The target is a sequence from the arginine–tRNA ligase of a Bacteroidota bacterium, possibly a single domain of it. This enzyme family attaches arginine to its matching tRNA. Everything said here about structure and binding is computed; none of it has been measured at the bench.

Target sequence: MAAKEKSLIKLLYDYPTTVELAAQNLSPAMIANYVYDLAKEFNQFYQEITILKEEDSGKRTFRLALSEFTGNTIKSAMALLGIEVPERM

The binder is an antibody Fv, a heavy chain (HC) paired with a light chain (LC), and residues are numbered sequentially along each chain.

Starting design: VH: QVQLVQSGSELKKPGASVKVSCKASEYTSTFQFFNWVKQAPGQGFEWMGWIETRKGDLTYAQGFTGRFVFSLDTSVSTAYLQISSLKAEDTATYYCANRDLLGYFYWGQGTTVTVSS VL: DVVMTQTPPSLPVNPGEPASISCRSSQSDPVLQRLIILHWYLQKPGQSPQLLIYKASNRASGVPDRFSGSGSGTDFTLKISWVEAEDVGVYFCSQLLLFDLTFGGGTKLEIK

Predicted complex (target, then binder):
């Protein structure tokens, strides 16, 4: 498993705990930090994997699933930030 | 509500340097991304990259990886664009545009840099 | 690199007539397409850009309801239900995808 795949999986694994801690601490900054790190790792993953091209169907299927899950997690974290910050202006 | 105030316009000779400042009127508790955008006379917008306020991470767009340097002074909520070895093609209005993670943008008033011999 | 294609480049319109401006992203990946954040701006002569529509369809504060935005994925549209003289200027879209910002080429709206 490539290093960038491992990094994404770790961040995805940590998401429920991060949300729980952010809620306990009333800290939108924790969600903001998380989504920044996840989006940065996802951007690096996408650049590396896209440049290298997928090799076999098994690896391609896993990487597509990982991409889908990461994208959904980013959307979820962004929505949480929108709920906590929309009236700050 | 958020205002970005940029330094005044500059007239420079080829080979000189310029440093444009962009001060934010408010600090938020979330990430702020200071984007720099170039608009040559009569042209559209070119994104130059960004620098963010949490760690000072930055990205330069393709074509802006050489003579262009972004920096921050968080103590005064100010971002800087420095352009070295100025060329005639650097003549443009440079905007800072600030965004947060939700993608909202507010633009500075622009700083016109004119490079002529 | 992702390109934003904006059409038309010039839009002469009679006062009171509708106007429509299109932006299309070259992003081909369905996951990334769903993460595109698209804004519409108006730059009047001698001014900095002002936000009209954020996140494809939300009007910014103070923007008349004759302005509307729609679209998702790669295809986005700005509509003006009826054009007024004060609407003259250059309209452009911006695409934010993760951290990359791309601008459409602009549409110069003029009164005929």

The modelled binder sits across helices of the target, with Y36 between the two chains. From HC, F31, F33, E52, R54 and D57 all touch Y36; R54 also forms a salt bridge with the target's D37, and D57 forms one with K40. HC L101 and L102, in CDR-H3, reach L81. LC covers the neighbouring surface: V31, L32, L35 and L98 gather around F42, D29 hydrogen-bonds to Y46, R34 pairs with E68, and F99 lies against Y36, A39 and K40. Each step below alters the best design so far and is compared with it.

## Step 1: HC E52Y/D57E, LC R34N

This step combines HC E52Y/D57E in CDR-H2 with LC R34N in CDR-L1. It matches the starting design in silico, which therefore stays the best design so far. Y52 keeps the contact with Y36 and adds a hydrogen bond to N33. E57 still hydrogen-bonds to Y36 but loses the salt bridge with K40. N34 gives up arginine's salt bridge with E68, keeps the backbone hydrogen bond to K75 and adds a second bond there. Gains and losses may simply offset each other.

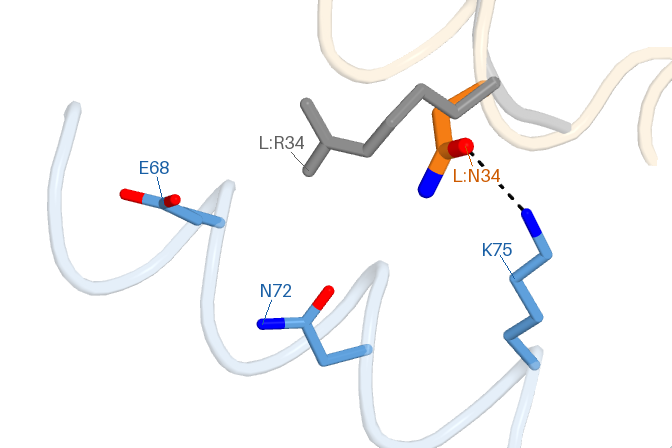
Close-up of LC R34N, with the old side chain in gray, the new one in orange and the target's E68, N72 and K75 in blue. Dashes in these pictures mark polar contacts in a single prediction; only those that persist from model to model count as bonds in the text.

## Step 2: HC F31H/E52F/R99S

Three HC changes come together: F31H in CDR-H1, E52F in CDR-H2 and R99S in CDR-H3. The combination outperforms the starting design by a large margin in silico and becomes the best design so far. F31 touches A32, N33 and Y36; H31 touches A29 and A32 and hydrogen-bonds to N33. F52 keeps E52's contact with Y36, now through an aromatic ring. Residue 99 has no steady contact before or after. The polar bond from H31 plausibly helps, but the step doesn't separate it from E52F, and Y52 in step 1 shows that an aromatic ring at 52 does not guarantee a gain.

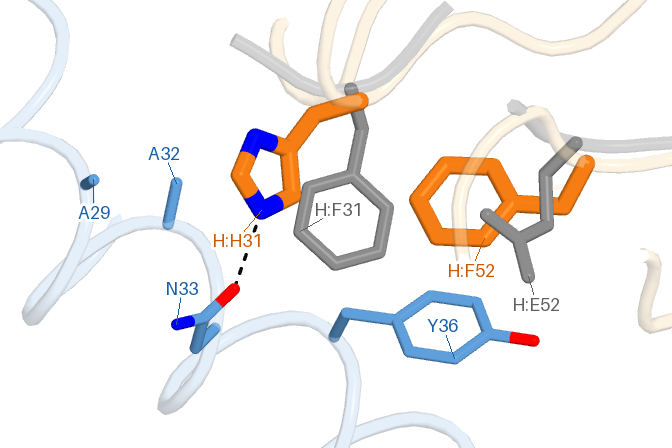
Close-up of HC F31H/E52F beside the target's A29, A32, N33 and Y36.

## Step 3: HC H31T/L102D, LC D29Y

Here HC H31T and L102D are joined by LC D29Y in CDR-L1. The trio underperforms the best design so far in silico, and the step 2 design is kept. T31 holds on to A32 but loses A29 and the hydrogen bond to N33. L102 lies against M78, L81 and G82, whereas D102 has no steady contact. Y29 still touches Y46 without the hydrogen bond that D29 makes. A likely contributor is the charged D102, which is poorly suited to a patch containing M78 and L81.

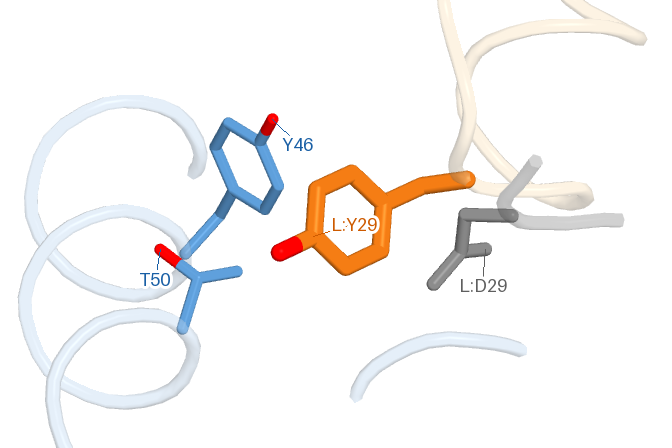
Close-up of LC D29Y near the target's Y46 and T50.

## Step 4: HC Y104N, LC L35Y

HC Y104N in CDR-H3 is paired with LC L35Y in CDR-L1. This pair falls far short of the best design so far in silico and is not carried forward. N104 gains a hydrogen bond to the backbone of R88 and touches M89, where Y104 has no steady contact. L35 covers F42, I74 and K75; Y35 instead bonds to the backbone of G71 and N72 and touches G71. The polar tyrosine probably makes a poor substitute for leucine's greasy contact with F42 and I74, though the two changes are not separated.

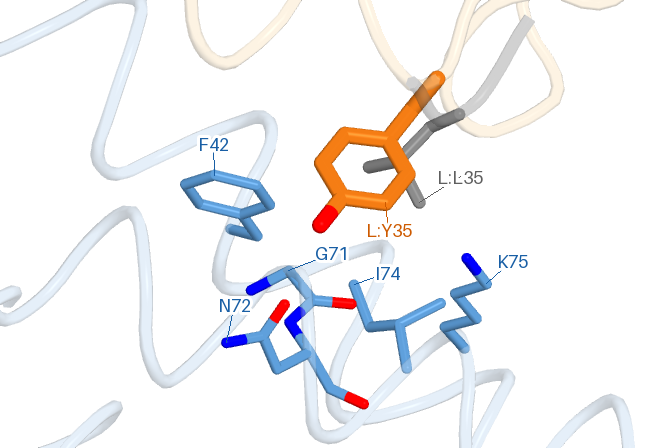
Close-up of LC L35Y with the target's F42, G71, N72, I74 and K75.

## Step 5: LC D29E/V31A/F99V

Three LC positions change at once: D29E and V31A in CDR-L1, and F99V in CDR-L3. In silico the result underperforms badly, so the best design so far is unchanged. E29 touches Y46 but no longer hydrogen-bonds to it. A31 retains only a marginal contact with S67, where V31 also covers F42 and E68. V99 loses M78 while reaching K40 and N43, and the whole binder shifts in the model. Smaller side chains at 31 and 99 offer less nonpolar surface, which may loosen the fit.

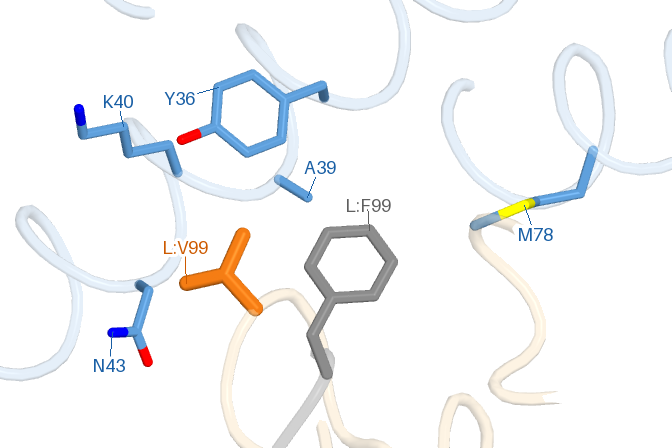
Close-up of LC F99V with the target's Y36, A39, K40, N43 and M78.

## Step 6: HC L101W, LC R34W

Tryptophan enters both chains, as HC L101W in CDR-H3 and LC R34W in CDR-L1. The double change is far weaker than the best design so far in silico and is dropped. W101 keeps L101's contacts with A32, Y36 and L81 and adds V35. W34 loses the salt bridge with E68 and the side chain's bond to N72, touching G71, N72 and K75 instead. Since W101 gains contact, contact alone does not explain the drop; the bulk of two tryptophans may be hard to accommodate.

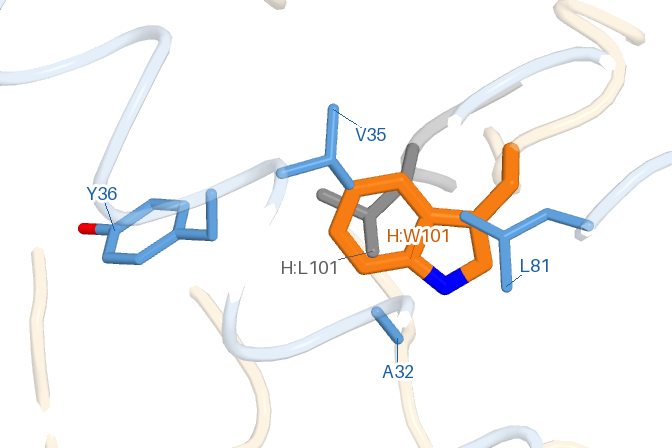
Close-up of HC L101W with the target's A32, V35, Y36 and L81.

## Step 7: HC L101F, LC Y54D/L98I

HC L101F is combined with LC Y54D, in the framework, and LC L98I in CDR-L3. Again the design underperforms by a wide margin in silico, leaving the best design so far in place. F101 adds V35 and M78 to the contacts of L101. I98 keeps A39 and F42 but loses N43, and residue 54 has no steady contact either way. The binder shifts, and H31 loses A32 and its bond to N33. The larger ring at 101 may displace its neighbours, but the contacts do not settle the cause.

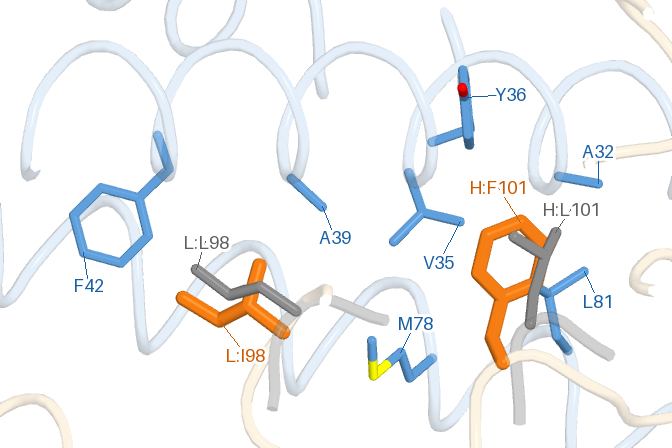
Close-up of HC L101F and LC L98I with the target's A32, V35, Y36, A39, F42, M78 and L81.

## Step 8: HC D57F, LC F99L

This step pairs HC D57F in CDR-H2 with LC F99L in CDR-L3. It performs far worse than the best design so far in silico and is not kept. D57 hydrogen-bonds to Y36 and forms a salt bridge with K40, while F99 covers Y36, A39 and M78. With both changed, the model cannot place the binder reliably, so the new contacts cannot be read. Phenylalanine at 57 has no charge to offer K40, a probable part of the loss.

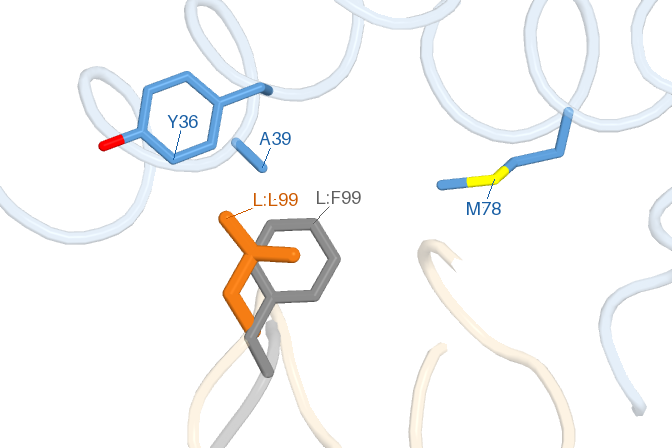
Close-up of LC F99L beside the target's Y36, A39 and M78.

## Step 9: HC Y104N, LC R34S

HC Y104N returns, this time with LC R34S. The pair outperforms the best design so far in silico and takes its place. N104 has no steady contact here, as with Y104 before it. S34 gives up arginine's salt bridge with E68 and its bond to N72, keeping a hydrogen bond to K75. Removing a positive charge from beside the positively charged K75 may help, though R34N in step 1 brings no gain in its own company, and the share owed to N104 is unknown.

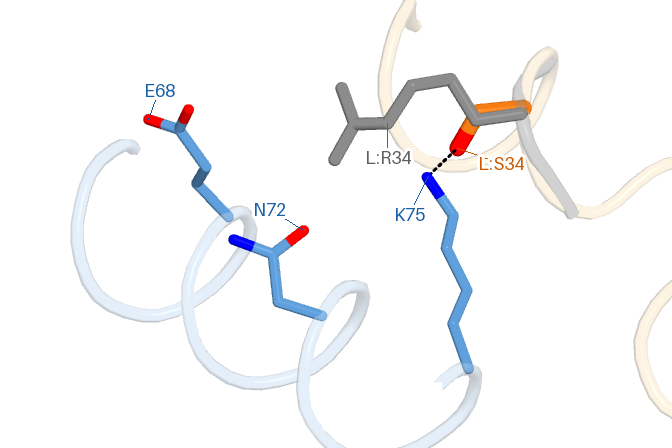
Close-up of LC R34S with the target's E68, N72 and K75.

## Step 10: HC L101Y, LC F99A

HC L101Y and LC F99A change one CDR3 residue in each chain. Together they underperform the best design so far heavily in silico, and it stands. Y101 leaves A32 and L81 for V35, A39 and M78, still touching Y36. A99 has no steady contact, whereas F99 covers Y36, A39 and M78. The small alanine probably leaves that nonpolar patch uncovered.

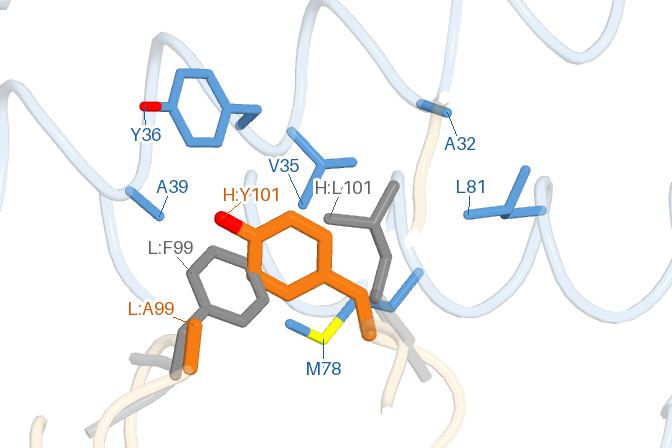
Close-up of HC L101Y and LC F99A with the target's A32, V35, Y36, A39, M78 and L81.

## Step 11: HC K55Y/L58I

Both changes, HC K55Y and L58I, lie in CDR-H2. In silico they perform level with the best design so far, which is retained. Y55 gains a contact with Y36 where K55 has none that is steady; residue 58 touches nothing steadily in either form. The extra aromatic contact evidently adds little, perhaps because Y36 is already well covered.

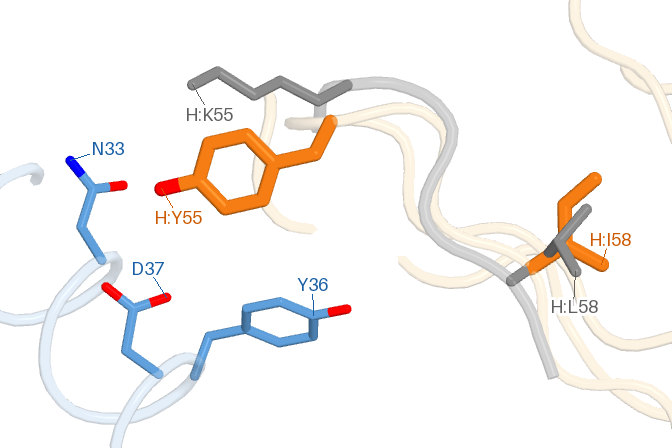
Close-up of HC K55Y/L58I near the target's N33, Y36 and D37.

## Step 12: HC Q32N/R54A, LC L96N

HC Q32N and R54A are made together with LC L96N in CDR-L3. The trio outperforms its predecessor in silico and becomes the best design so far. R54 forms a salt bridge with D37, and A54 cannot. Instead, the unchanged HC K55 now pairs with D37 and touches Y36, while H31 also touches N33. Residues 32 and 96 have no steady contact before or after. Losing the arginine may free D37 for the neighbouring lysine, so the charge pairing survives.

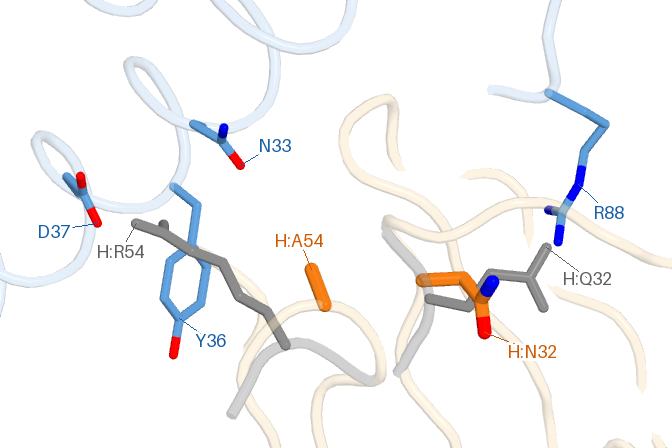
Close-up of HC Q32N/R54A with the target's N33, Y36, D37 and R88.

## Step 13: HC D57E/D100R, LC L35A

HC D57E and D100R are combined with LC L35A. The design falls well below the best design so far in silico and is set aside. E57 preserves every contact of D57, including the salt bridge with K40. D100 forms a salt bridge with R88, but R100 has only a marginal contact with G82. A35 loses F42, I74 and K75, and the binder shifts. Placing a positive charge near R88 and shortening L35 are both plausible causes.

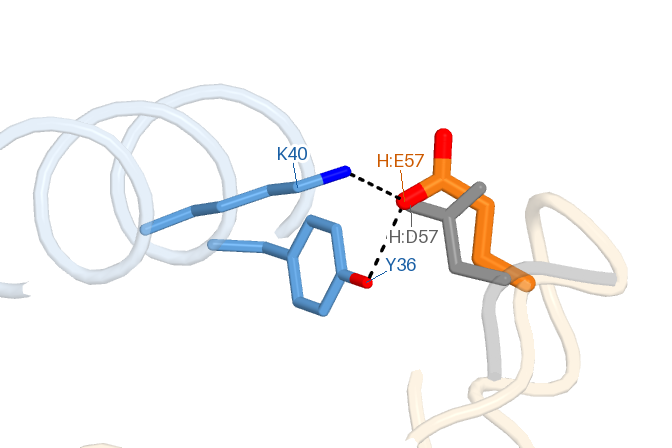
Close-up of HC D57E with the target's Y36 and K40.

## Step 14: HC S29D, LC S34A/L98N

HC S29D, in CDR-H1, joins LC S34A and L98N. This combination underperforms in silico, and the best design so far is kept. Residue 29 has no steady contact in either form. A34 loses the hydrogen bond to K75, since its side chain is nonpolar. N98 keeps N43, adds a hydrogen bond to it and touches A39. The lost bond at 34 may outweigh the one gained at 98.

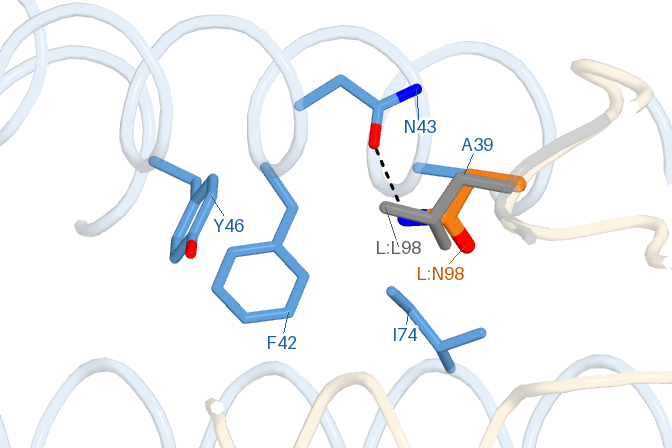
Close-up of LC L98N with the target's A39, F42, N43, Y46 and I74.

## Step 15: HC F52W/S99W/D100Q

Three HC changes arrive together: F52W, S99W and D100Q. They leave the design far behind the best design so far in silico, so none is carried forward. W52 touches N33 as well as Y36. W99 has no steady contact, and Q100, being uncharged, cannot keep D100's salt bridge with R88. The binder shifts, and K55 loses Y36. The missing salt bridge is a reasonable partial explanation.

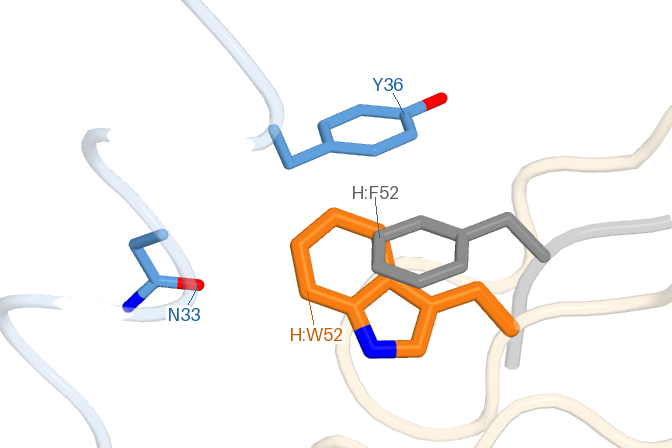
Close-up of HC F52W with the target's N33 and Y36.

## Step 16: LC L35Y/L98P

LC L35Y is tried again, now with L98P. Once more the outcome in silico is much poorer than the best design so far, which remains. Y35 bonds to the backbone of G71 and N72 as in step 4, touching G71 and K75 but not F42 or I74. P98 trades N43 for A39, and S34 loses its bond to K75. As before, the loss of leucine's nonpolar contacts is the likelier problem.

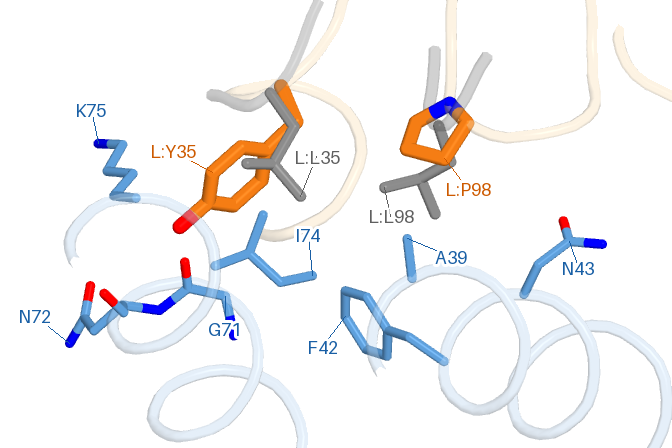
Close-up of LC L35Y/L98P with the target's A39, F42, N43, G71, N72, I74 and K75.

## Step 17: HC H31R/N104K/Y106W

HC H31R in CDR-H1 is combined with N104K and Y106W in CDR-H3. The set underperforms the best design so far in silico and is not adopted. H31 touches A29, A32 and N33, N104 touches E87, and Y106 touches R88; none of the replacements has a steady contact. The binder also shifts, so the contacts do not show which change starts the loss.

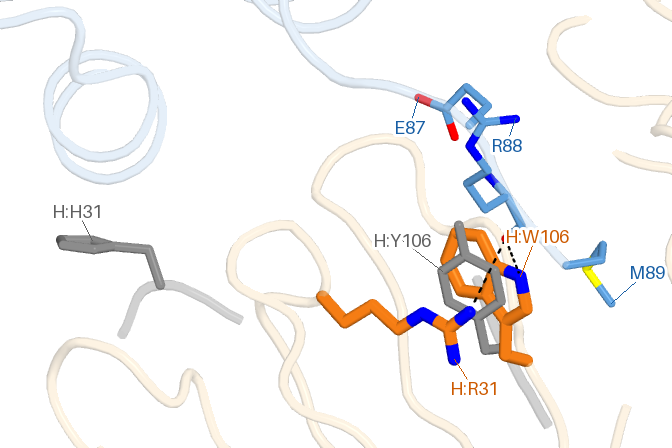
Close-up of HC H31R/Y106W, with the old binder laid onto the new pose, near the target's E87, R88 and M89.

## Step 18: HC Y27E/F33S/F52V

HC Y27E and F33S, in CDR-H1, are joined by F52V in CDR-H2. In silico this design trails the best design so far by a large margin and is rejected. F33 and F52 both lie against Y36; S33 loses it and V52 keeps only a trace. Residue 27 has no steady contact in either form. The binder shifts, and D57 loses part of its contact with Y36. Removing two aromatic rings from around Y36 probably weakens the predicted interface.

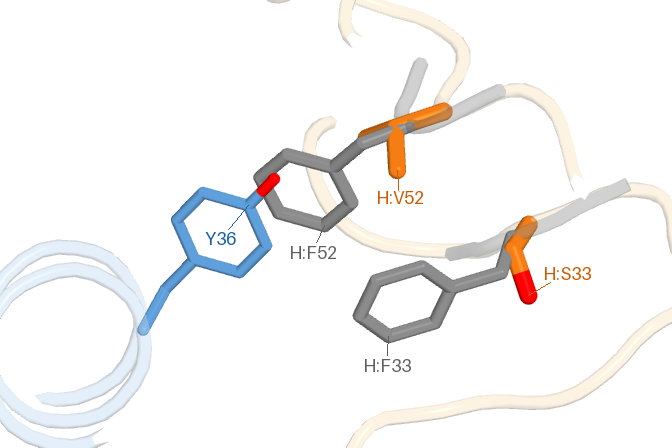
Close-up of HC F33S/F52V with the target's Y36.

## What this target wants from a binder

The best design overall is the one from step 12, which outperforms the starting design by a large margin in silico.

Final design: VH: QVQLVQSGSELKKPGASVKVSCKASEYTSTHNFFNWVKQAPGQGFEWMGWIFTAKGDLTYAQGFTGRFVFSLDTSVSTAYLQISSLKAEDTATYYCANSDLLGNFYWGQGTTVTVSS VL: DVVMTQTPPSLPVNPGEPASISCRSSQSDPVLQSLIILHWYLQKPGQSPQLLIYKASNRASGVPDRFSGSGSGTDFTLKISWVEAEDVGVYFCSQNLLFDLTFGGGTKLEIK

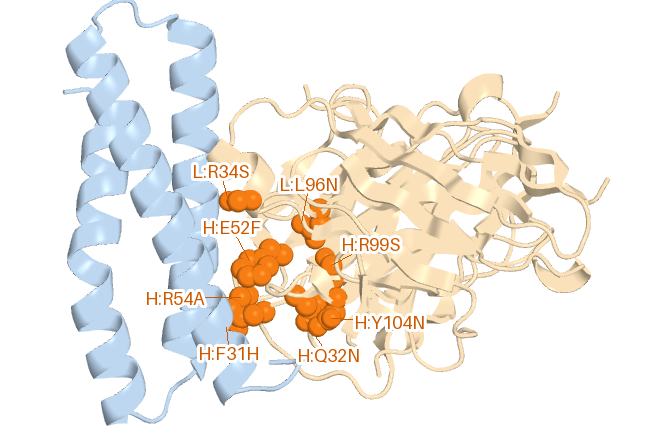
The whole final complex, with the target in pale blue, the binder in pale orange and the side chains that differ from the start as orange spheres.

Every step joins several changes, so these lessons describe what the predictions favor, not proven effects of single residues.

Around Y36, they favor aromatic residues at HC 33 and 52, with phenylalanine the best found at 52; valine and tryptophan there both appear in much weaker designs. HC 31 suits histidine, which bonds to N33, better than threonine or arginine in the combinations tried. An acid at HC 57 answers K40, and a lysine at HC 55 can answer D37 once R54 is gone. HC D100 is worth keeping opposite R88.

The nonpolar positions tolerate little. HC L101 and LC L35 and F99 do poorly with every replacement tried, larger or smaller, and designs altering HC L102 or LC V31 or L98 also fall back. At LC 34, a small polar serine beside K75 looks best; tryptophan and alanine accompany losses. The predictions therefore advise against polar or shortened side chains on the greasy patches, extra bulk at HC 101, and positive charge facing R88. More contacts are no guarantee either: several designs gain them and still underperform.